Substitutions in a minibinder against carbon monoxide dehydrogenase subunit G

The target is bacterial carbon monoxide dehydrogenase subunit G.

Target sequence: MELAGEHRFRAPRQAVWKALLDPEALREAIPGCEQLERIGEDAYSVTLKVGIAAIKGTYTGTVRIADQQPETSYRMLVTGEGKPGSVEGEAELQLSEDGDGTLVRYRGEVRARGAIARLGSRLLTGAAKLLIGQFFKGMESQLQRRPA

Starting binder sequence: SLESERQIQAFINELESELAKETDIEVRAIIKELIAFFKEPLRALKEARKKGLNYNGYQYAYGIKMLFFLLFLEPMVKELVKIEKAEEEAKSHH

Here is the predicted structure of the unmutated complex.
């Protein structure tokens, strides 16, 4: 399943770049995040509580930032493990100037198998775009609270 | 915001329509979990609006949680279906 979209920030490109790669901003942006630790130069371990219906648990994931071109682009590699199994995700982000603001374009791939694949990509793409939009809205709100 | 509420409600309505047509037990389980997941922030946004409260932080928190929820959705559903099948087998011995 391929996900793609964009978000316009009313902030300079350098500020948006810093926020996207700032572990403190990521920790504040992830609800249920119990721990975010740097485990390498461009890698983080994330621990969160996630659950559905009768299945609840703590999941540990790794976020790796690769192929950085400063203030311009990077790739994000996400893995996670828990009792039901493991997951993998990949995204590429690109930043460009848009007047006095910044345009962020993203493209990601999530491998859908089994029942998720049978559900259809339209519904999952719709859900993912809604969720990613809320994430970017939250990050922009945090950026605009900071003094100049 | 009202726009966020309308978007979430429209997506829930679409999921309910798909659930009504779906017969695959695993796909049905995924749709039900997605509906339940999106109903929580919808209810919270409506309540905040009725009270005139600021809900920007709430949208931010749920947006991030939803992103990670999608990453773990399939393995959680597979385990849920195994539990449901085991319960059905236990009942068939009565």
């Amino acid at each position: 399943m391929e996900l793609a979209g964009e978000h316009r920030f009313r902030a300079p490109r350098q500020a948006v770049w810093k926020a996207l790669l700032d572990p403190e901003a990521l920790r504040e942006a992830i609800p249920g995040c119990e721990q975010l630790e740097r485990i390498g130069e461009d890698a983080y371990s994330v621990t969160l509580k996630v659950g559905i219906a009768a299945i609840k648990g703590t999941y540990t994931g790794t976020v790796r930032i690769a192929d950085q071109q400063p203030e311009t682009s990077y790739r994000m590699l996400v893995t996670g493990e828990g009792k039901p199994g493991s997951v993998e995700g990949e995204a590429e982000l690109q930043l460009s100037e848009d007047g006095d603001g910044t345009l962020v374009r993203y493209r990601g791939e999530v491998r859908a198998r089994g029942a998720i694949a049978r559900l259809g990509s339209r519904l999952l793409t719709g859900a993912a775009k809604l969720l990613i939009g809320q994430f970017f809205k939250g990050m922009e709100s945090q950026l605009q609270r900071r003094p100049a | 915001s009202l726009e966020s509420e309308r978007q979430i409600q429209a997506f829930i309505n679409e999921l309910e329509s798909e659930l009504a047509k779906e017969t695959d037990i695993e796909v049905r389980a995924i749709i039900k979990e997605l509906i339940a997941f999106f109903k929580e922030p919808l209810r919270a946004l409506k309540e905040a609006r009725k009270k005139g409260l600021n809900y920007n932080g709430y949208q931010y928190a749920y947006g991030i949680k939803m992103l990670f929820f999608l990453l773990f959705l399939e393995p959680m559903v597979k385990e849920l279906v195994k539990i449901e099948k085991a319960e059905e087998e236990a009942k068939s011995h009565h």

All structures and effects on binding described here are computed predictions, not laboratory measurements.

1. I30R alters helix 2 of the starting binder, the first parent, where I30 rests against target A115 and I116. Predicted affinity decreases, and the parent is kept. The variant cannot be placed reliably on the target, so its contacts are unknown. A long, charged arginine probably suits this nonpolar patch less well than isoleucine does.

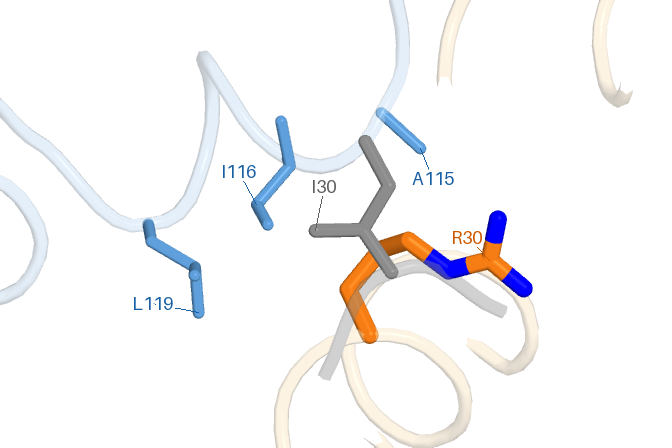
Binder substitution I30R, with the old side chain in gray, the new one in orange and target A115, I116 and L119 in blue. The close-ups each come from a single predicted structure, whose polar contacts are dashed; the description keeps to bonds found in a majority of the models.

2. F68L shortens a helix 3 side chain that contacts target L48. Predicted affinity is essentially unchanged, and F68 stays. The leucine still reaches target L48, while binder F37, M66 and L80 gain contacts with target L131, A127 and I55, respectively. An aliphatic side chain appears able to stand in for the ring here.

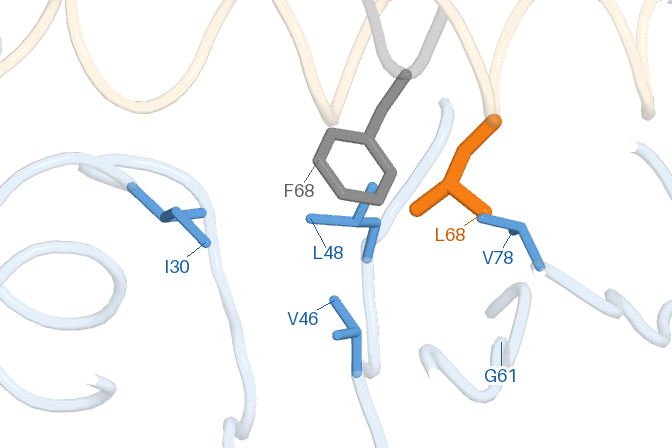
F68L among target I30, V46, L48, G61 and V78.

3. I64M replaces a helix 3 isoleucine lying against target A29, I30 and F135. The predicted effect is neutral, so the parent stands. Methionine keeps target A29 and F135 but not I30, and binder E79 and L80 pick up target P84 and I55. The site seems to tolerate another nonpolar residue of similar size.

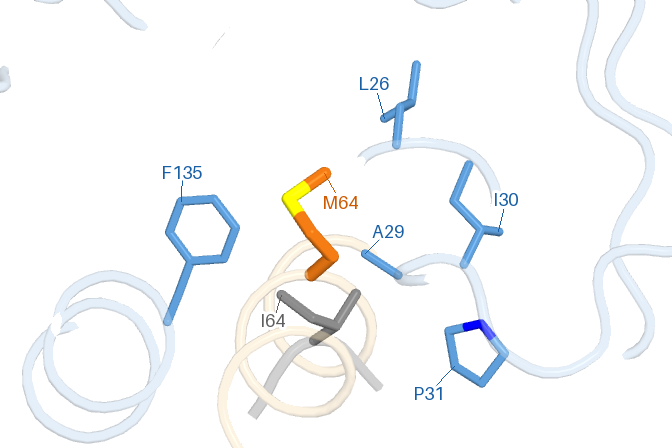
I64M with target L26, A29, I30, P31 and F135.

4. In helix 2, F38L exchanges a ring that touches target A127, L130 and L131 for a branched aliphatic group. The predicted effect is negative, and the substitution is dropped. No dependable binding arrangement emerges. Leucine is also hydrophobic, but it may be too small to cover this stretch of target helix.

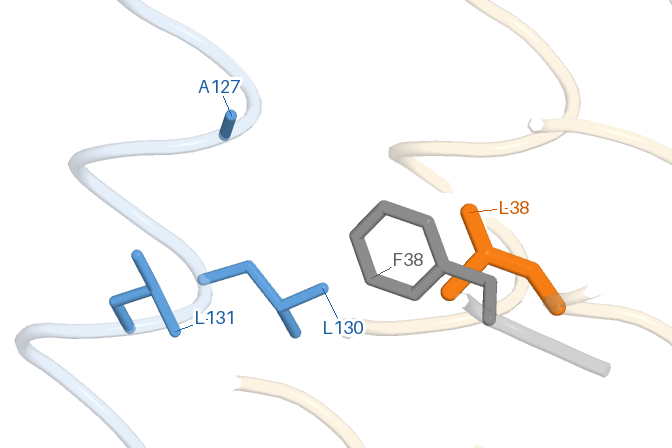
F38L beside target A127, L130 and L131.

5. N56G removes a side chain near the start of helix 3 that has no consistent contact with the target. Predicted affinity increases, and this variant becomes the parent. The glycine grazes target G138, S141 and Q142, and binder F37 gains a contact with target L131. Losing the side chain may let this end of the helix approach the target more closely.

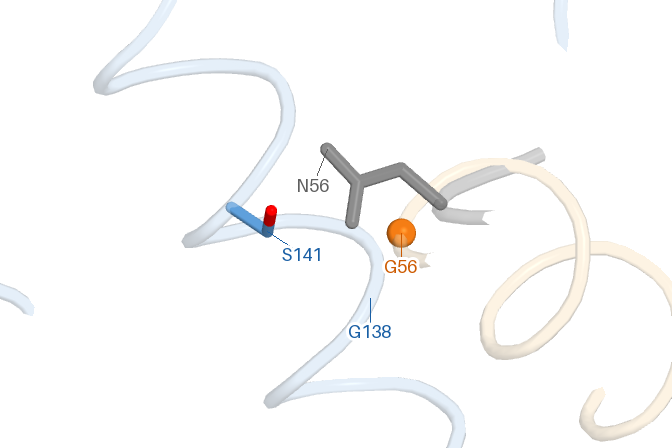
N56G near target G138 and S141, with the old binder laid onto the new pose.

6. L34K places lysine in helix 2, where the leucine only brushes target L119 and A127. Predicted affinity decreases sharply, and L34 is retained. The variant has no well-defined position on the target. Despite its light contacts, the leucine probably belongs to a nonpolar layer where burying a charge is costly.

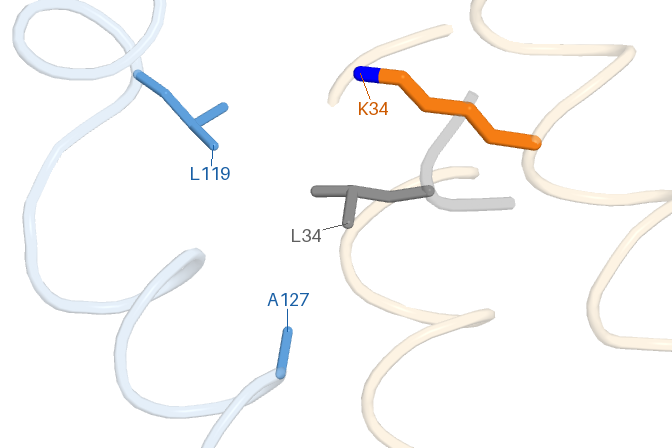
L34K near target L119 and A127, with the variant laid onto the parent's pose.

7. F68K changes the helix 3 phenylalanine, which in the current parent touches target V46, L48 and V78. The predicted effect is negative, leaving the parent in place. Lysine finds no stable partner. Binder A61 and I64 lose target A29 and L26, although binder I30 gains target L119. Given the tolerated F68L, this suggests that the target's strand surface needs hydrophobicity more than aromaticity.

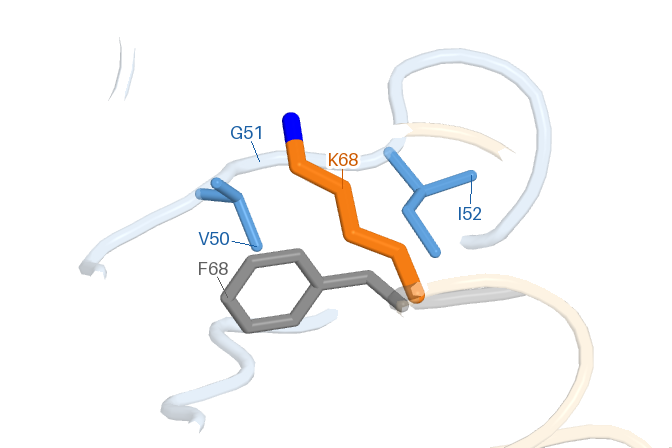
F68K with target V50, G51 and I52, the old binder being laid onto the new pose.

8. F11I substitutes a helix 1 ring that lies over target G126, A127 and L130. A large decrease in predicted affinity follows, and the variant is set aside. Its placement is too uncertain to assign contacts. Glycine and alanine leave a shallow surface on the target helix, which a flat ring plausibly covers better than a shorter, β-branched side chain.

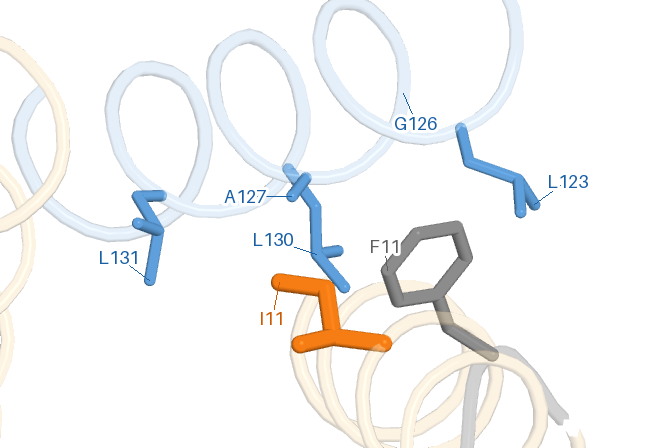
F11I with target L123, G126, A127, L130 and L131, the variant being superposed on the parent's pose.

9. G57A adds a methyl group in helix 3, where the glycine makes marginal contact with target Q142. The predicted effect is positive, and G57A joins N56G in the parent. Alanine lightly touches target A29, I30 and Q142. Binder Y58, K65 and L67 gain target P31, L48 and L131, respectively, while binder F37 loses target L131 and binder Y60 loses target A25 and A29. Alanine may both stabilize the helix and fill a small gap.

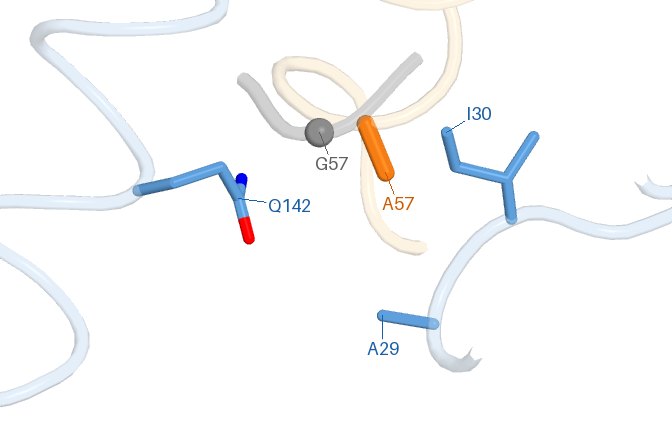
G57A beside target A29, I30 and Q142.

10. S4E introduces an acid in helix 1, at a serine that skims target Q134 and K137. The predicted effect is strongly negative, and S4 stays. The glutamate nevertheless forms a salt bridge with target K137. Binder Y58, K65 and L67 lose the contacts gained with G57A, while binder Y60, A61 and I64 gain target A29, P31 and I30. Helix 3 may be seated less favorably, but the contacts do not explain so large a decrease.

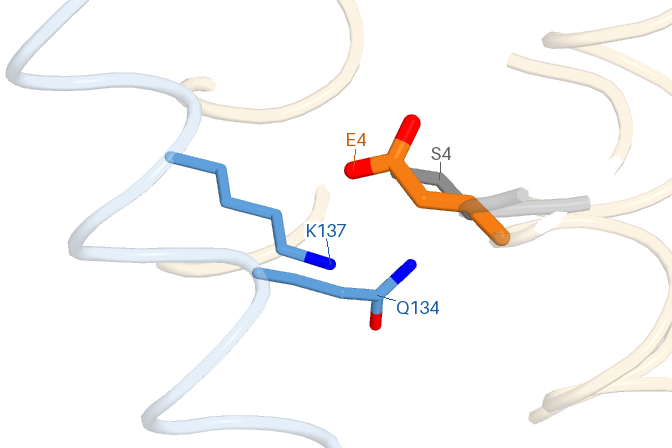
S4E next to target Q134 and K137.

11. M66G removes a helix 3 side chain that leans on target L131. Predicted affinity increases, and the substitution is carried forward. Glycine keeps only a faint contact with that leucine. Binder S4 gains a hydrogen bond to target Q134, and binder E33 and Q59 now meet target I52 and Q134; binder Y58, K65 and F68 lose target P31, L48 and G61. Because glycine usually destabilizes helices, the gain may reflect relief of crowding around target L131.

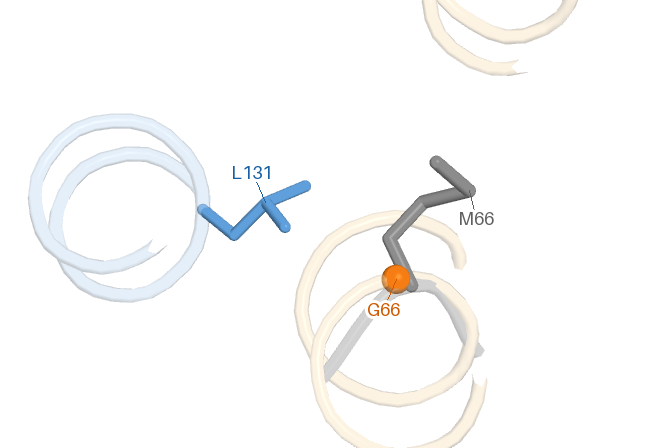
M66G opposite target L131.

12. F38V puts valine in place of the helix 2 ring, which still contacts target A127, L130 and L131. Predicted affinity decreases steeply, so the parent is unchanged. No trustworthy complex is obtained. Although the parents differ, the larger penalty for valine than for leucine fits a need for bulk and reach at this position.

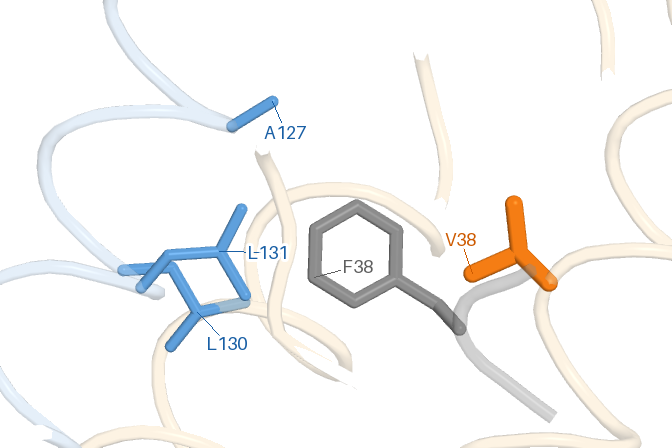
F38V with target A127, L130 and L131, the variant being laid onto the parent's pose.

13. E33L replaces a helix 2 glutamate that sits against target I52. The predicted effect is positive, making this variant the parent. Leucine contacts both I52 and I55 of the target. Binder I30 and A36 gain target L119 and I52, and binder N54 hydrogen-bonds to target E28, while binder Y60, F68 and L71 lose target A29, L48 and V87. A nonpolar side chain likely matches the two isoleucines better and avoids the cost of stripping water from a carboxylate.

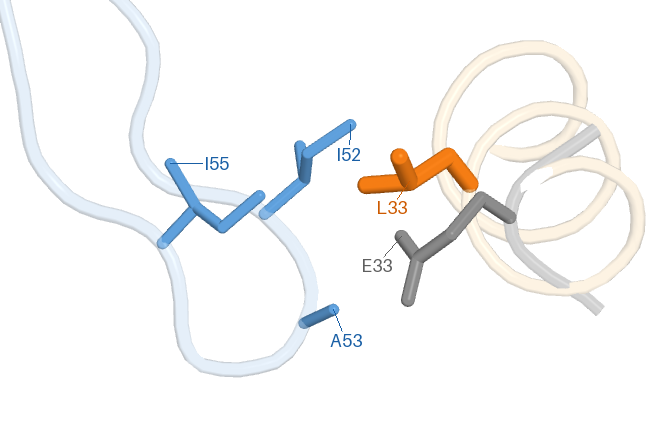
E33L alongside target I52, A53 and I55.

14. Q59L changes a helix 3 glutamine that hydrogen-bonds to target Q134. Predicted affinity stays about level, and Q59 is kept. Leucine lies against target Q134 and G138, and binder I8 shifts from target L130 to Q134. Binder S4 and Q7 lose their hydrogen bonds to target Q134 and K137. The added packing may roughly offset the lost polar interactions.

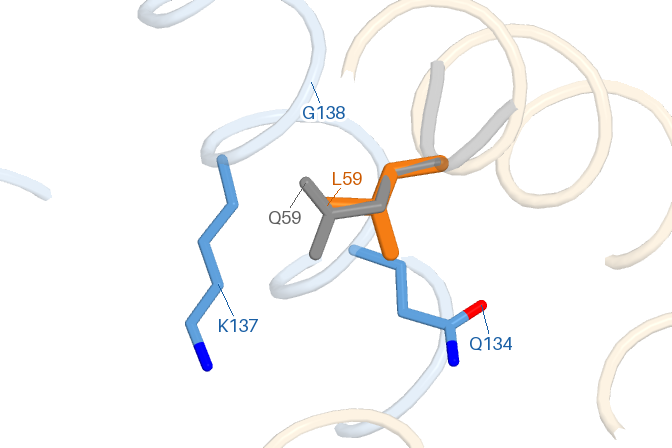
Q59L near target Q134, K137 and G138.

15. G63Y installs an aromatic side chain in helix 3, where glycine lightly contacts target L131, Q134 and F135. The predicted effect is strongly negative, and the variant is not adopted. Tyrosine presses against target L131, I132 and F135. Binder A57 and Q59 gain contacts, but binder F11 loses target L123, and the hydrogen bonds from binder S4 and N54 to target Q134 and E28 disappear. The ring probably wedges apart closely apposed helices, disturbing distant contacts.

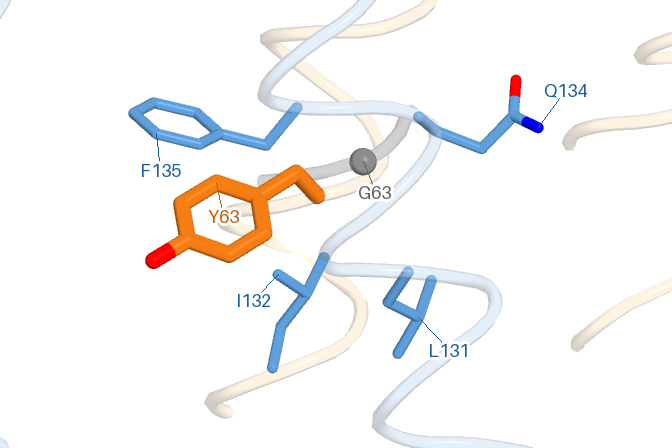
G63Y among target L131, I132, Q134 and F135.

16. P75E replaces a helix 3 proline in contact with target Y59. There is no appreciable change in predicted affinity, and the parent is retained. Glutamate preserves that contact and adds a salt bridge to target K83, while binder F69 and F72 lose target L48 and G61. The ion pair may simply compensate for the lost packing.

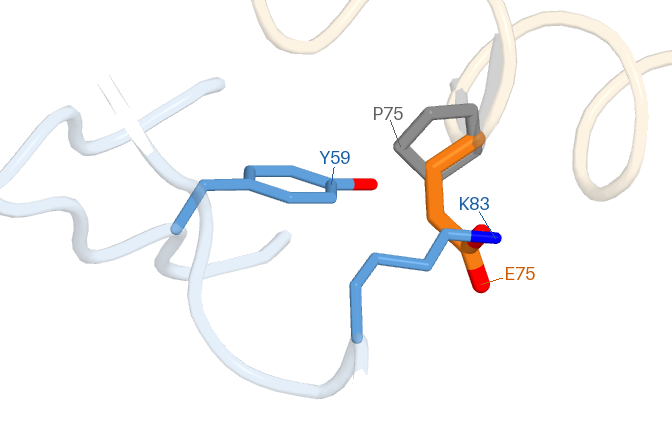
P75E with target Y59 and K83.

17. D24E lengthens an acidic residue in the loop between helices 1 and 2, where it forms a salt bridge with target R118. The predicted effect is neutral, and D24 remains. Glutamate keeps the bridge and also lies along the arginine side chain. Charge appears to matter more than length here.

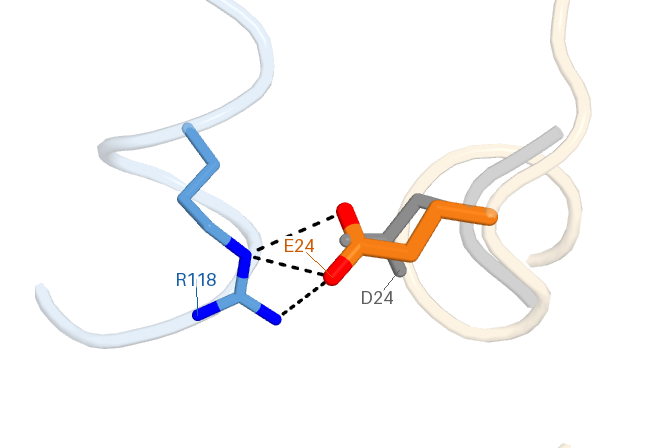
D24E beside target R118.

The best design overall is variant 13, which carries E33L/N56G/G57A/M66G. Its predicted affinity is far higher than that of the starting binder, and its interface is modelled with confidence.

Final binder sequence: SLESERQIQAFINELESELAKETDIEVRAIIKLLIAFFKEPLRALKEARKKGLNYGAYQYAYGIKGLFFLLFLEPMVKELVKIEKAEEEAKSHH

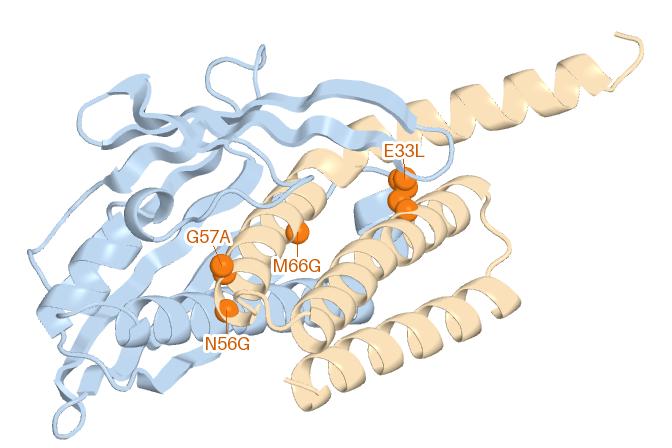
The final complex, with the target in pale blue, the binder in pale orange and the side chains that differ from the start as orange spheres.

Against this target, the predictions favor a broad hydrophobic face with large and small side chains in the appropriate places. Binder F11 and F38 cover the target helix from G126 to L131, and both do better as phenylalanine than as the smaller residues tried. Binder positions 30 and 34, near target A115, I116 and L119, favor aliphatic residues over basic ones, and position 33 favors leucine over glutamate against target I52 and I55. Binder positions 64 and 68 each accept an alternative nonpolar residue. Binder Y60, F69, L70 and F72 also carry much of the modelled interface, although no variant tests them.

Where helix 3 runs close to target L131 through Q142, the predictions favor small binder residues: glycine at 56, 63 and 66, and alanine at 57. Around the hydrophobic face, binder E14 and E18 pair with target R122, binder D24 and E26 with target R118, and binder E74 with target R113. Of these, only position 24 is varied, and either acid serves.

The changes to avoid, according to the predictions, are positive charge at binder positions 30, 34 and 68, smaller side chains at 11 and 38, bulk at 63, and glutamate in place of serine at 4. An added salt bridge is not enough in itself, since neither S4E nor P75E increases predicted affinity.